User: The target is a bacterial transferase hexapeptide repeat protein.

Target sequence: MEDIIRQVYAQWRVAKEQARQECDSRSLPNMAEKYRMCDMFKGTEDLQSLIRLFTSPQGMEFCIKHRFPNIATFRLFKPFNPEKYGVYIDAGIITLRNPGKAVLIGRTNATINCDTLERHEIFLLHGAKAFINASGWAVVSVKGSTGCQQIRNVSGNAVIL

Starting minibinder: SKEERRLRIVGDLTIIAGQVLKARALGDEKILAFKKNVLESMIEYYRDDLTPEDIAEFESFLN

Co-folded model of the target and the binder:
Amino acid sequence: MEDIIRQVYAQWRVAKEQARQECDSRSLPNMAEKYRMCDMFKGTEDLQSLIRLFTSPQGMEFCIKHRFPNIATFRLFKPFNPEKYGVYIDAGIITLRNPGKAVLIGRTNATINCDTLERHEIFLLHGAKAFINASGWAVVSVKGSTGCQQIRNVSGNAVIL
Amino acid sequence: SKEERRLRIVGDLTIIAGQVLKARALGDEKILAFKKNVLESMIEYYRDDLTPEDIAEFESFLN
């Protein structure tokens, strides 16, 4: 685990520098400085902390804009039972009931059923697909990168945001 | 754009604010508490995307 986290940190440093260079090429020095100064990923995180980081607003923006973590990077975590933390990497066809947070990545096609008095957070990355059924009074928030697909089915007093 | 993002967030907050009003009208204290919690959590999550006027407007639904 620590070796993989260290490897991912090294890849992030490369991606961050590439983001800085892209800003320089567009004459956006304020943005370039923000990427240069960014330390959101420390390299000392555990898997749970990385999940929080990668699904934060800043982490999701970075992933969408700068393709980090890419699918190959996420696949490094697959042997470590990421599903324990709600992360589904190339998981195939799955069904989830009332997940609090579900991160669907790559070749994952999930049917997600939400029907409790809870807020459910669904993240779609790297081509993942979801069929989301919300009913009762459930609140479901869905965030996804380009290339992901979702189908929403809402009944009762539920909302999908 | 930054304004397009803000408007999408305001739309989502408006949906939840409407559900607070619906729950209050129905008199369901458990549902009302849940929807207020969702609204409050969303305001905090998106605080940097919202104007002070937006925040004041949506916080008014918590009363």
């Amino acid at each position: 685990m620590e070796d993989i986290i260290r490897q991912v940190y090294a890849q992030w440093r490369v991606a961050k520098e590439q983001a800085r260079q892209e800003c320089d090429s567009r004459s956006l020095p304020n943005m370039a400085e923000k990427y240069r100064m960014c330390d959101m990923f420390k390299g000392t995180e555990d898997l749970q902390s990385l999940i929080r980081l990668f699904t934060s607003p800043q982490g999701m923006e970075f992933c969408i804009k700068h393709r980090f973590p890419n699918i190959a990077t996420f696949r490094l975590f697959k042997p470590f039972n990421p599903e324990k933390y709600g992360v589904y990497i190339d998981a195939g066809i799955i069904t989830l009931r009332n997940p609090g947070k579900a991160v669907l990545i790559g070749r994952t096609n999930a049917t997600i059923n939400c029907d409790t008095l809870e807020r459910h957070e669904i993240f779609l990355l790297h081509g993942a697909k979801a069929f989301i059924n919300a009913s009762g009074w459930a609140v479901v928030s869905v965030k996804g990168s380009t290339g992901c697909q979702q189908i929403r089915n809402v009944s009762g007093n539920a909302v999908i945001l | 754009s930054k304004e397009e993002r803000r408007l999408r967030i305001v739309g989502d907050l408006t949906i939840i604010a409407g559900q607070v009003l619906k729950a209050r009208a129905l008199g369901d204290e458990k549902i009302l508490a849940f929807k207020k919690n969702v609204l409050e959590s969303m305001i905090e999550y998106y605080r940097d995307d919202l104007t002070p006027e937006d925040i004041a407007e949506f916080e008014s639904f918590l009363n």

All structures and effects discussed here are predictions, and none rests on a binding measurement.

In the binder's second helix, I31 lies against target L117 and W137, and F34 against target L117, E118 and V139. What does I31D/F34Y do?

Advisor: The predicted effect is strongly negative, and the binder has no reliable placement. Putting a charge and a hydroxyl against a largely nonpolar patch may be costly, though either mutation could be responsible. The starting design remains the parent sequence.

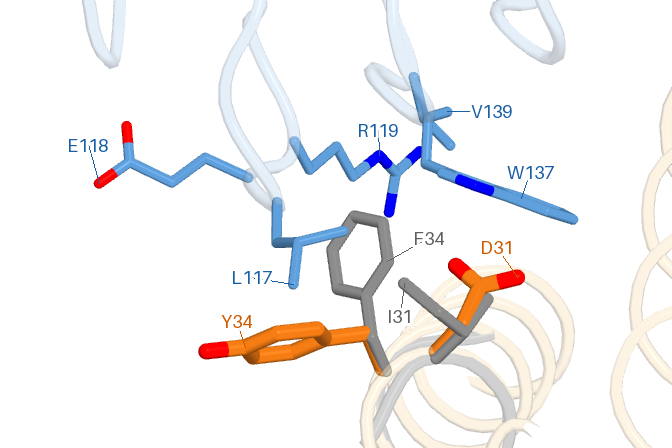
I31D/F34Y near target L117, E118, R119, W137 and V139, with the variant overlaid on the earlier pose, old side chains gray, new ones orange and target residues blue. Throughout, dashed lines are the polar contacts of just the one model drawn; the text counts only contacts that most of the models share.

User: Binder Q19, in the first helix, hydrogen-bonds to the backbone of target N157 and touches V159. How does Q19W fare?

Advisor: It has a large negative effect in the prediction and is dropped. No dependable pose emerges, perhaps because the rigid indole is too big for a space that holds glutamine.

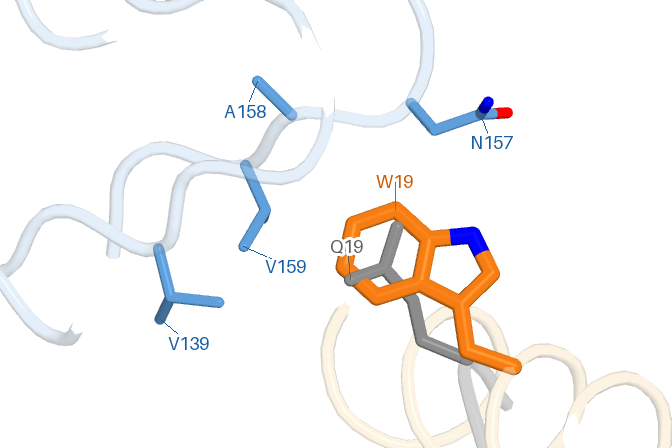
Q19W with target V139, N157, A158 and V159.

User: What about Y46W, where the binder's second-helix tyrosine only grazes target K143?

Advisor: The predicted effect is neutral, so the parent sequence stays. W46 rests against K143, and neighboring binder Y45 gains contact with target S56 and a hydrogen bond to the T55 backbone. These additions bring no evident benefit.

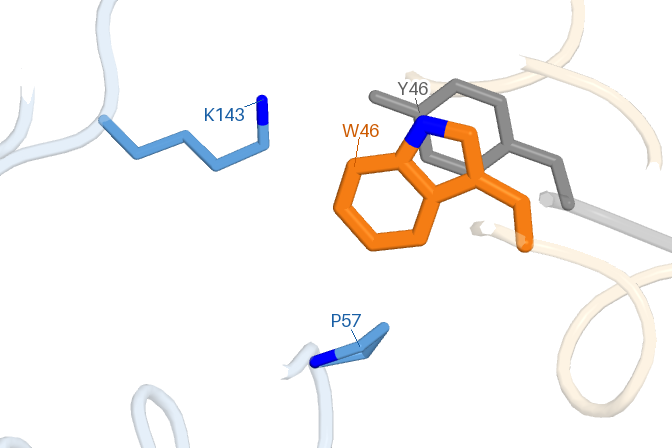
Y46W beside target P57 and K143.

User: Binder D12 sits in the first helix against target L161. What happens with D12M?

Advisor: Essentially nothing changes in the prediction, and D12 is retained. Methionine also touches L161. A nonpolar side chain might seem a better partner for leucine, but this position appears to accept either kind.

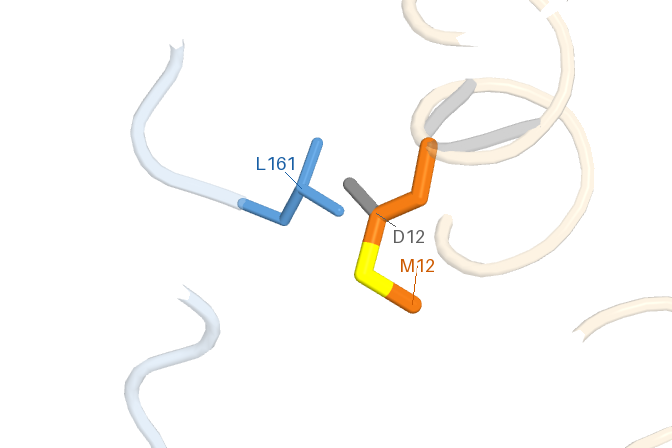
D12M beside target L161, with the old binder overlaid on the new pose.

User: From the second helix, binder M42 also meets target L161. How does M42F compare?

Advisor: Here the predicted effect is negative, and M42 stays. The ring keeps L161 and reaches target R119 and S141, but binder I16 loses its contact with target V139. A stiffer, bulkier residue may disturb the fit of the neighboring helix.

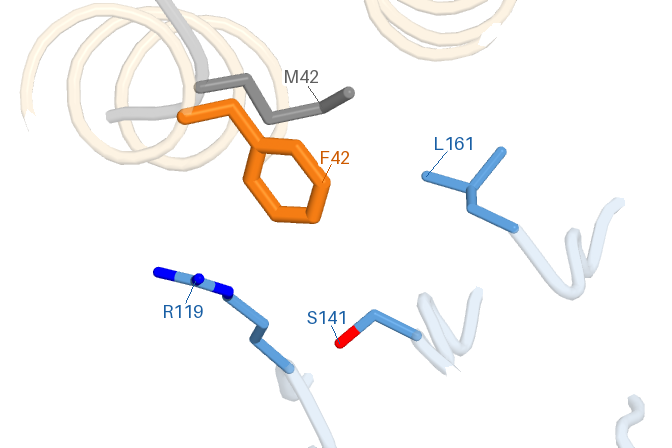
M42F among target R119, S141 and L161.

User: Back at binder Q19, with its bond to the target's N157 backbone and its contact with V159, what does Q19N do?

Advisor: Its predicted effect is neutral, leaving the parent sequence as it is. N19 keeps the backbone bond and touches target W137 instead of V159, while binder A23 also meets W137. The shorter amide seems able to do much the same job.

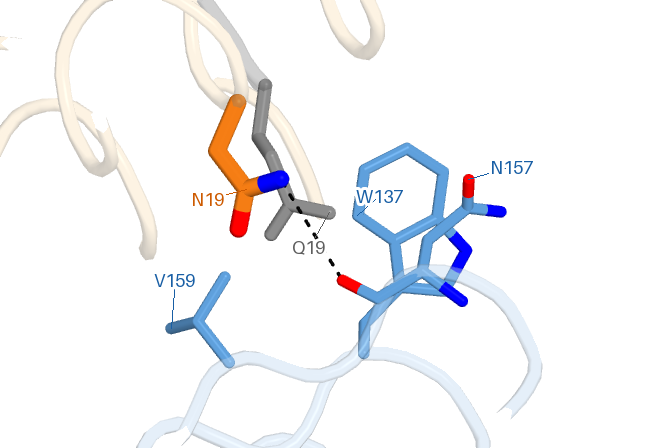
Q19N with target W137, N157 and V159.

User: In the first helix, binder I16 contacts target V139 and L161, while K22 lies along target W137 and hydrogen-bonds to N157. And I16V/K22E?

Advisor: The pair is predicted to have a negative effect and is set aside. The binder's position becomes uncertain. Valine may fill the nonpolar contact less well, and glutamate lacks lysine's hydrogen-bond donor, but their effects cannot be separated.

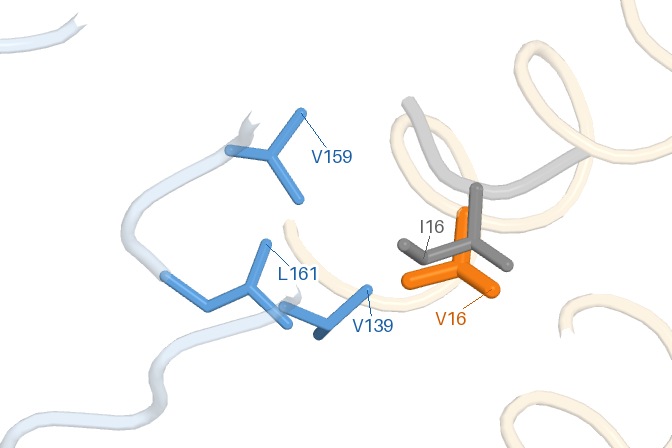
The I16V part of the pair, near target V139, V159 and L161.

User: Binder E4, in the first helix, has no lasting target contact, and I31 touches target L117 and W137. What comes of E4A/I31A?

Advisor: The predicted effect is positive, and this design becomes the parent sequence. A4 remains off the interface. A31 keeps W137 but gives up L117, and binder A23 now touches W137 too. A smaller residue at 31 may let the binder settle around the tryptophan, although A4 could contribute by favoring the helix.

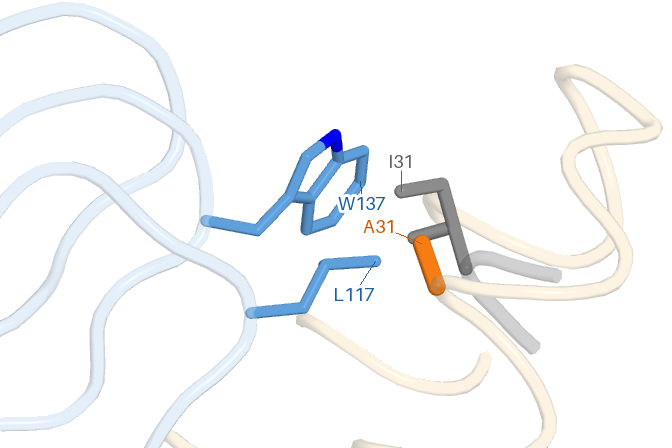
The I31A part of the pair, beside target L117 and W137.

User: Binder K35, in the second helix, hydrogen-bonds to the backbone of target W137 and lies against W137 and V139. How does K35F do?

Advisor: This mutation has a positive predicted effect and joins the parent sequence. F35 loses the hydrogen bond but contacts target L117, W137 and V139. Binder F34 and V38 pick up target R119, while V38 leaves V139 and binder M42 leaves L161. These hydrophobic surroundings probably suit an uncharged side chain better than lysine.

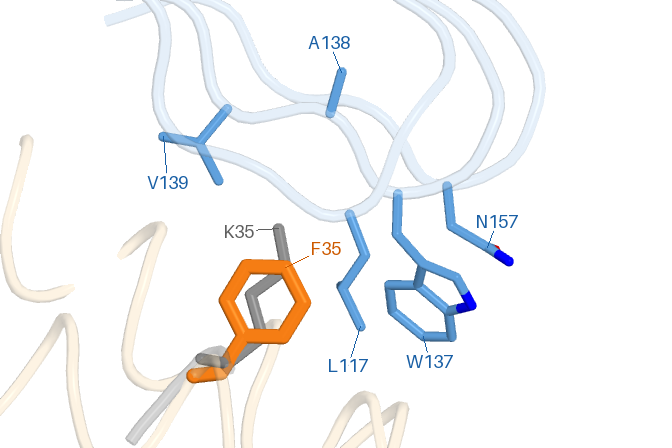
K35F among target L117, W137, A138, V139 and N157.

User: Binder F34 now touches target L117, E118, R119 and V139, and S41, further along that helix, just brushes R119. What about F34I/S41E?

Advisor: The predicted effect is strongly negative, so neither is kept. There is no trustworthy pose to inspect. Branched isoleucine may be unable to cover the surface that the flat ring does, but the added glutamate could also be at fault.

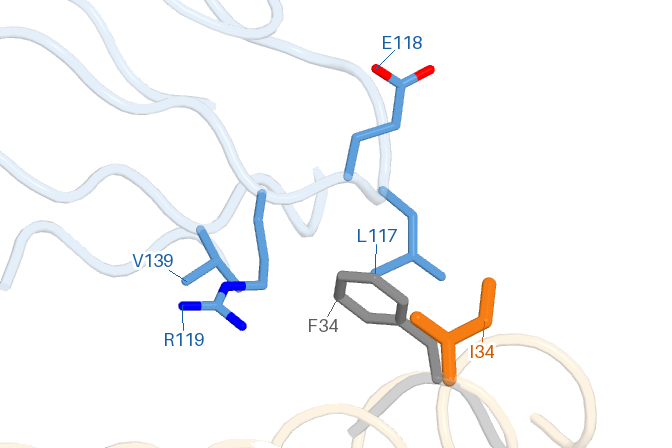
The F34I part of the pair, near target L117, E118, R119 and V139.

User: With binder F35 against target L117, W137 and V139, what does F35W give?

Advisor: A large negative effect is predicted, and the parent sequence keeps F35. The binder no longer finds a well-defined position. The site likely has room for a single ring but not for the broader indole.

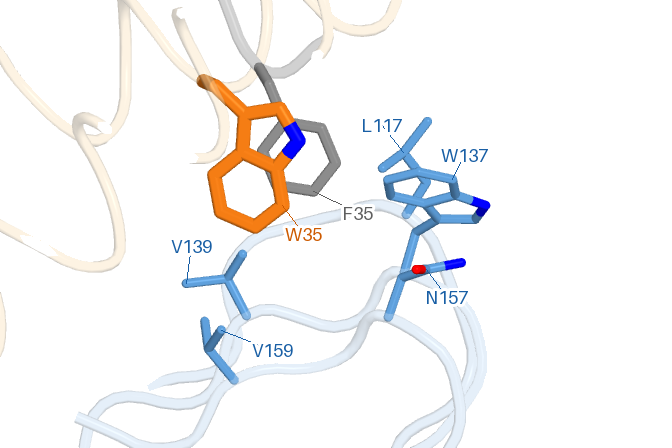
F35W with target L117, W137, V139, N157 and V159.

User: And F35L, replacing that same ring against target L117, W137 and V139?

Advisor: The predicted effect is positive, making this the new parent sequence. L35 itself touches only W137. Binder M42 regains target L161, and binder Y45 meets target P57 and hydrogen-bonds to E61, while binder K30 and V38 lose target L117 and R119, respectively. Leucine may supply nonpolar character with less bulk, letting the rest of the helix seat better.

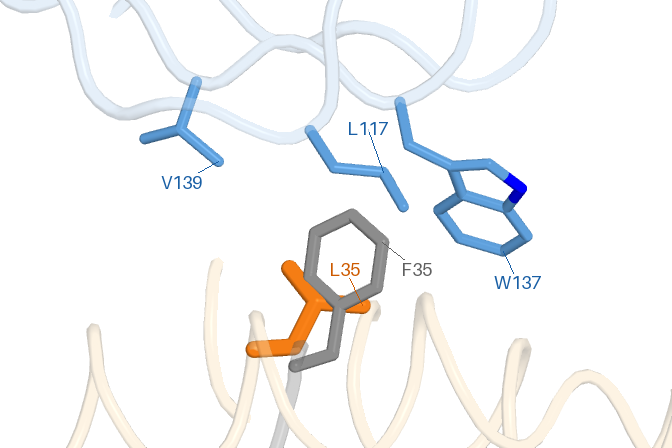
F35L beside target L117, W137 and V139.

User: Binder D48, late in the second helix, forms a salt bridge with target K34. What is the effect of D48H?

Advisor: It is predicted to be neutral, and D48 stays. H48 makes no persistent target contact, which suggests that the salt bridge adds little, as is common for exposed charge pairs.

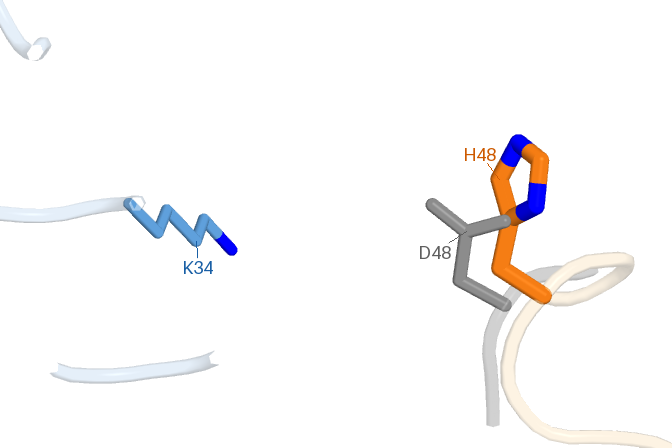
D48H near target K34.

User: In the first helix, binder R5 forms a salt bridge with target E61, and Q19 still bonds to the N157 backbone and touches V159. How does R5H/Q19M fare?

Advisor: The net predicted effect is neutral, and the pair is not adopted. H5 loses the salt bridge, and M19 trades the hydrogen bond for contact with target W137, V139 and V159. Binder K22 gains packing against N157, while binder M42 loses L161 and Y45 loses its bond to E61. Nonpolar gains may offset the losses, though neither mutation is seen alone.

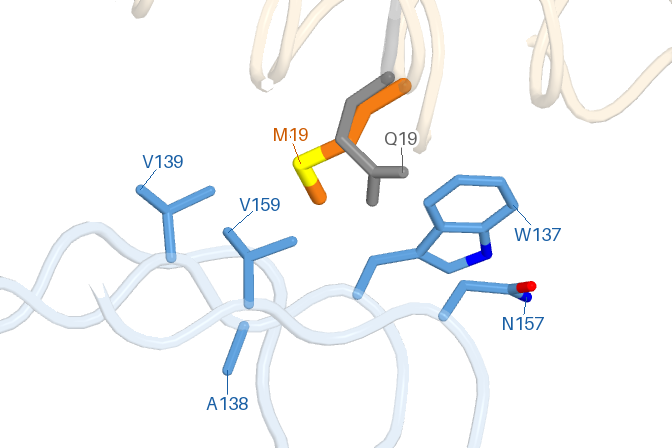
The Q19M part of the pair, among target W137, A138, V139, N157 and V159.

User: What about K2I, at the start of the binder's first helix, where lysine has no stable target contact?

Advisor: No appreciable effect is predicted, so K2 remains. I2 reaches target L28, but a contact at a helix end, which often frays, may be worth little.

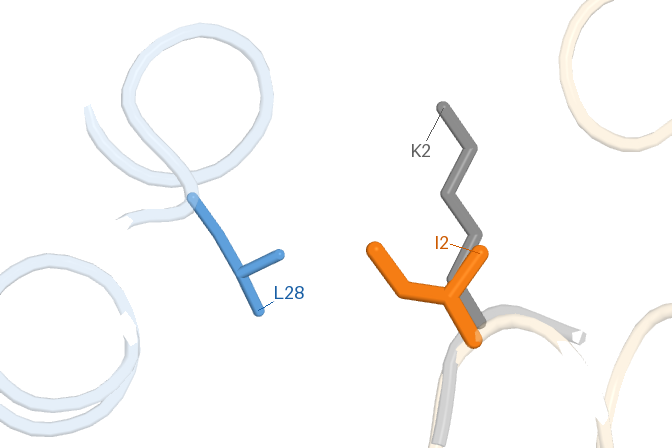
K2I beside target L28.

User: Binder D28, in the loop between the helices, hydrogen-bonds to target W137. What does D28N do?

Advisor: The predicted effect is neutral, and the parent sequence is unchanged. N28 only skims W137, while binder V38 gains contact with target R119. The loop's hydrogen bond appears dispensable.

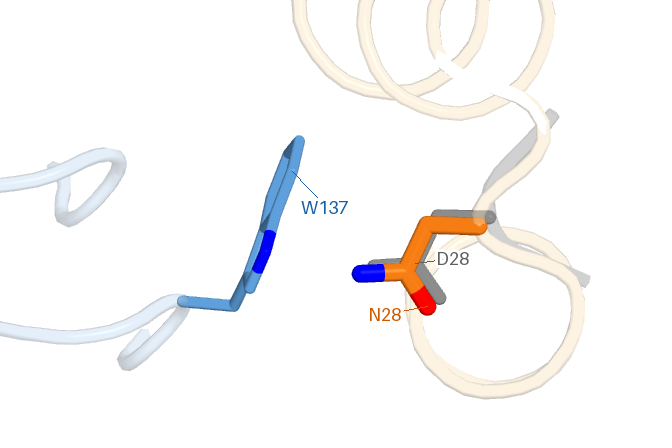
D28N beside target W137.

User: Binder A31 touches target W137, and D48 pairs with target K34. How does A31V/D48Q compare?

Advisor: Together they have a neutral predicted effect and are not carried forward. V31 touches both L117 and W137, and binder K30 regains L117. Q48 loses the salt bridge, and binder D28 loses its bond to W137. Position 31 seems to tolerate a modestly larger nonpolar residue.

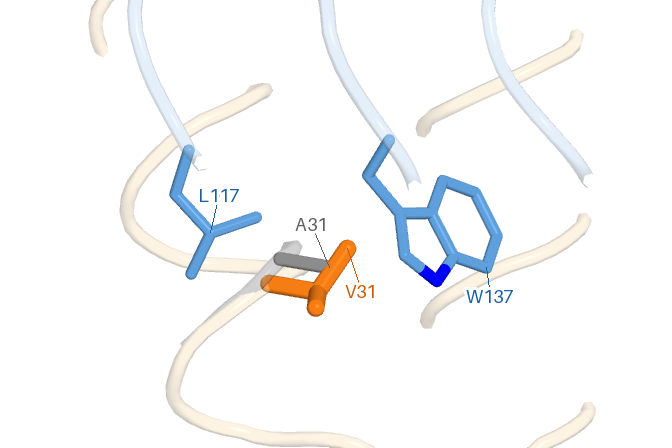
The A31V part of the pair, beside target L117 and W137.

User: Binder F34 currently rests on target L117, E118 and V139. What happens with F34H?

Advisor: The predicted effect is negative, and F34 stays. H34 hydrogen-bonds to the backbones of target L117 and W137 and touches L117 and E118, but loses V139. Binder V38 gains target R119 and V139, while Y45 loses its bond to E61. The new hydrogen bonds apparently cannot replace the phenyl ring's nonpolar fit.

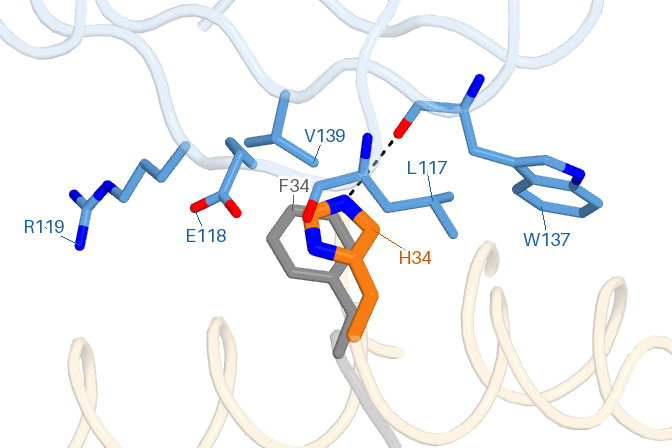
F34H among target L117, E118, R119, W137 and V139.

User: Which design is best overall, and what does this target want from a binder?

Advisor: The best carries E4A/I31A/K35L. Relative to the start, the predicted effect is strongly positive, and the interface is modelled with confidence.

Final sequence: SKEARRLRIVGDLTIIAGQVLKARALGDEKALAFLKNVLESMIEYYRDDLTPEDIAEFESFLN

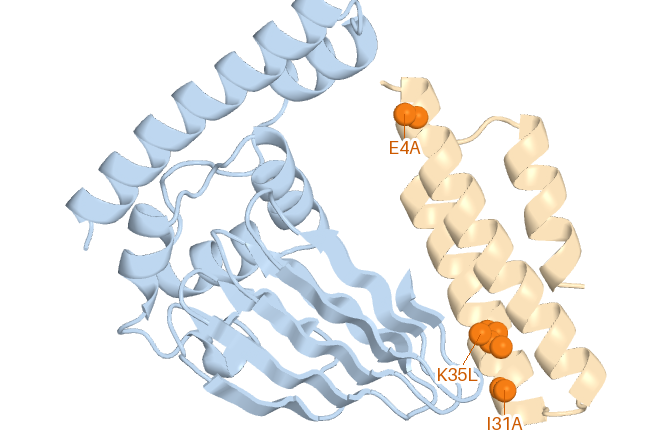
The final complex, with the target pale blue, the binder pale orange and side chains that differ from the start as orange spheres.

The predictions favor closely fitted, mostly nonpolar coverage of target L117, W137, V139, V159 and L161. Binder K22, A23, L26, A31 and L35 gather around W137, while I15, I16 and M42 cover the L161 side.

Among the binder residues tried, position 35 favors leucine over phenylalanine, and both over lysine. Position 34 does best with phenylalanine, and 42 prefers flexible methionine to phenylalanine. Position 31 suits alanine or valine, and 19 accepts an amide or methionine, although the evidence for A31, V31 and M19 comes from paired mutations.

The predictions argue against tryptophan at 19 or 35 and histidine at 34. They also disfavor I31D/F34Y, I16V/K22E and F34I/S41E, without singling out either partner. Changes at binder positions 2, 12, 28, 46 and 48 matter little, so a good fit in the hydrophobic center appears to count for more than extra contacts around it.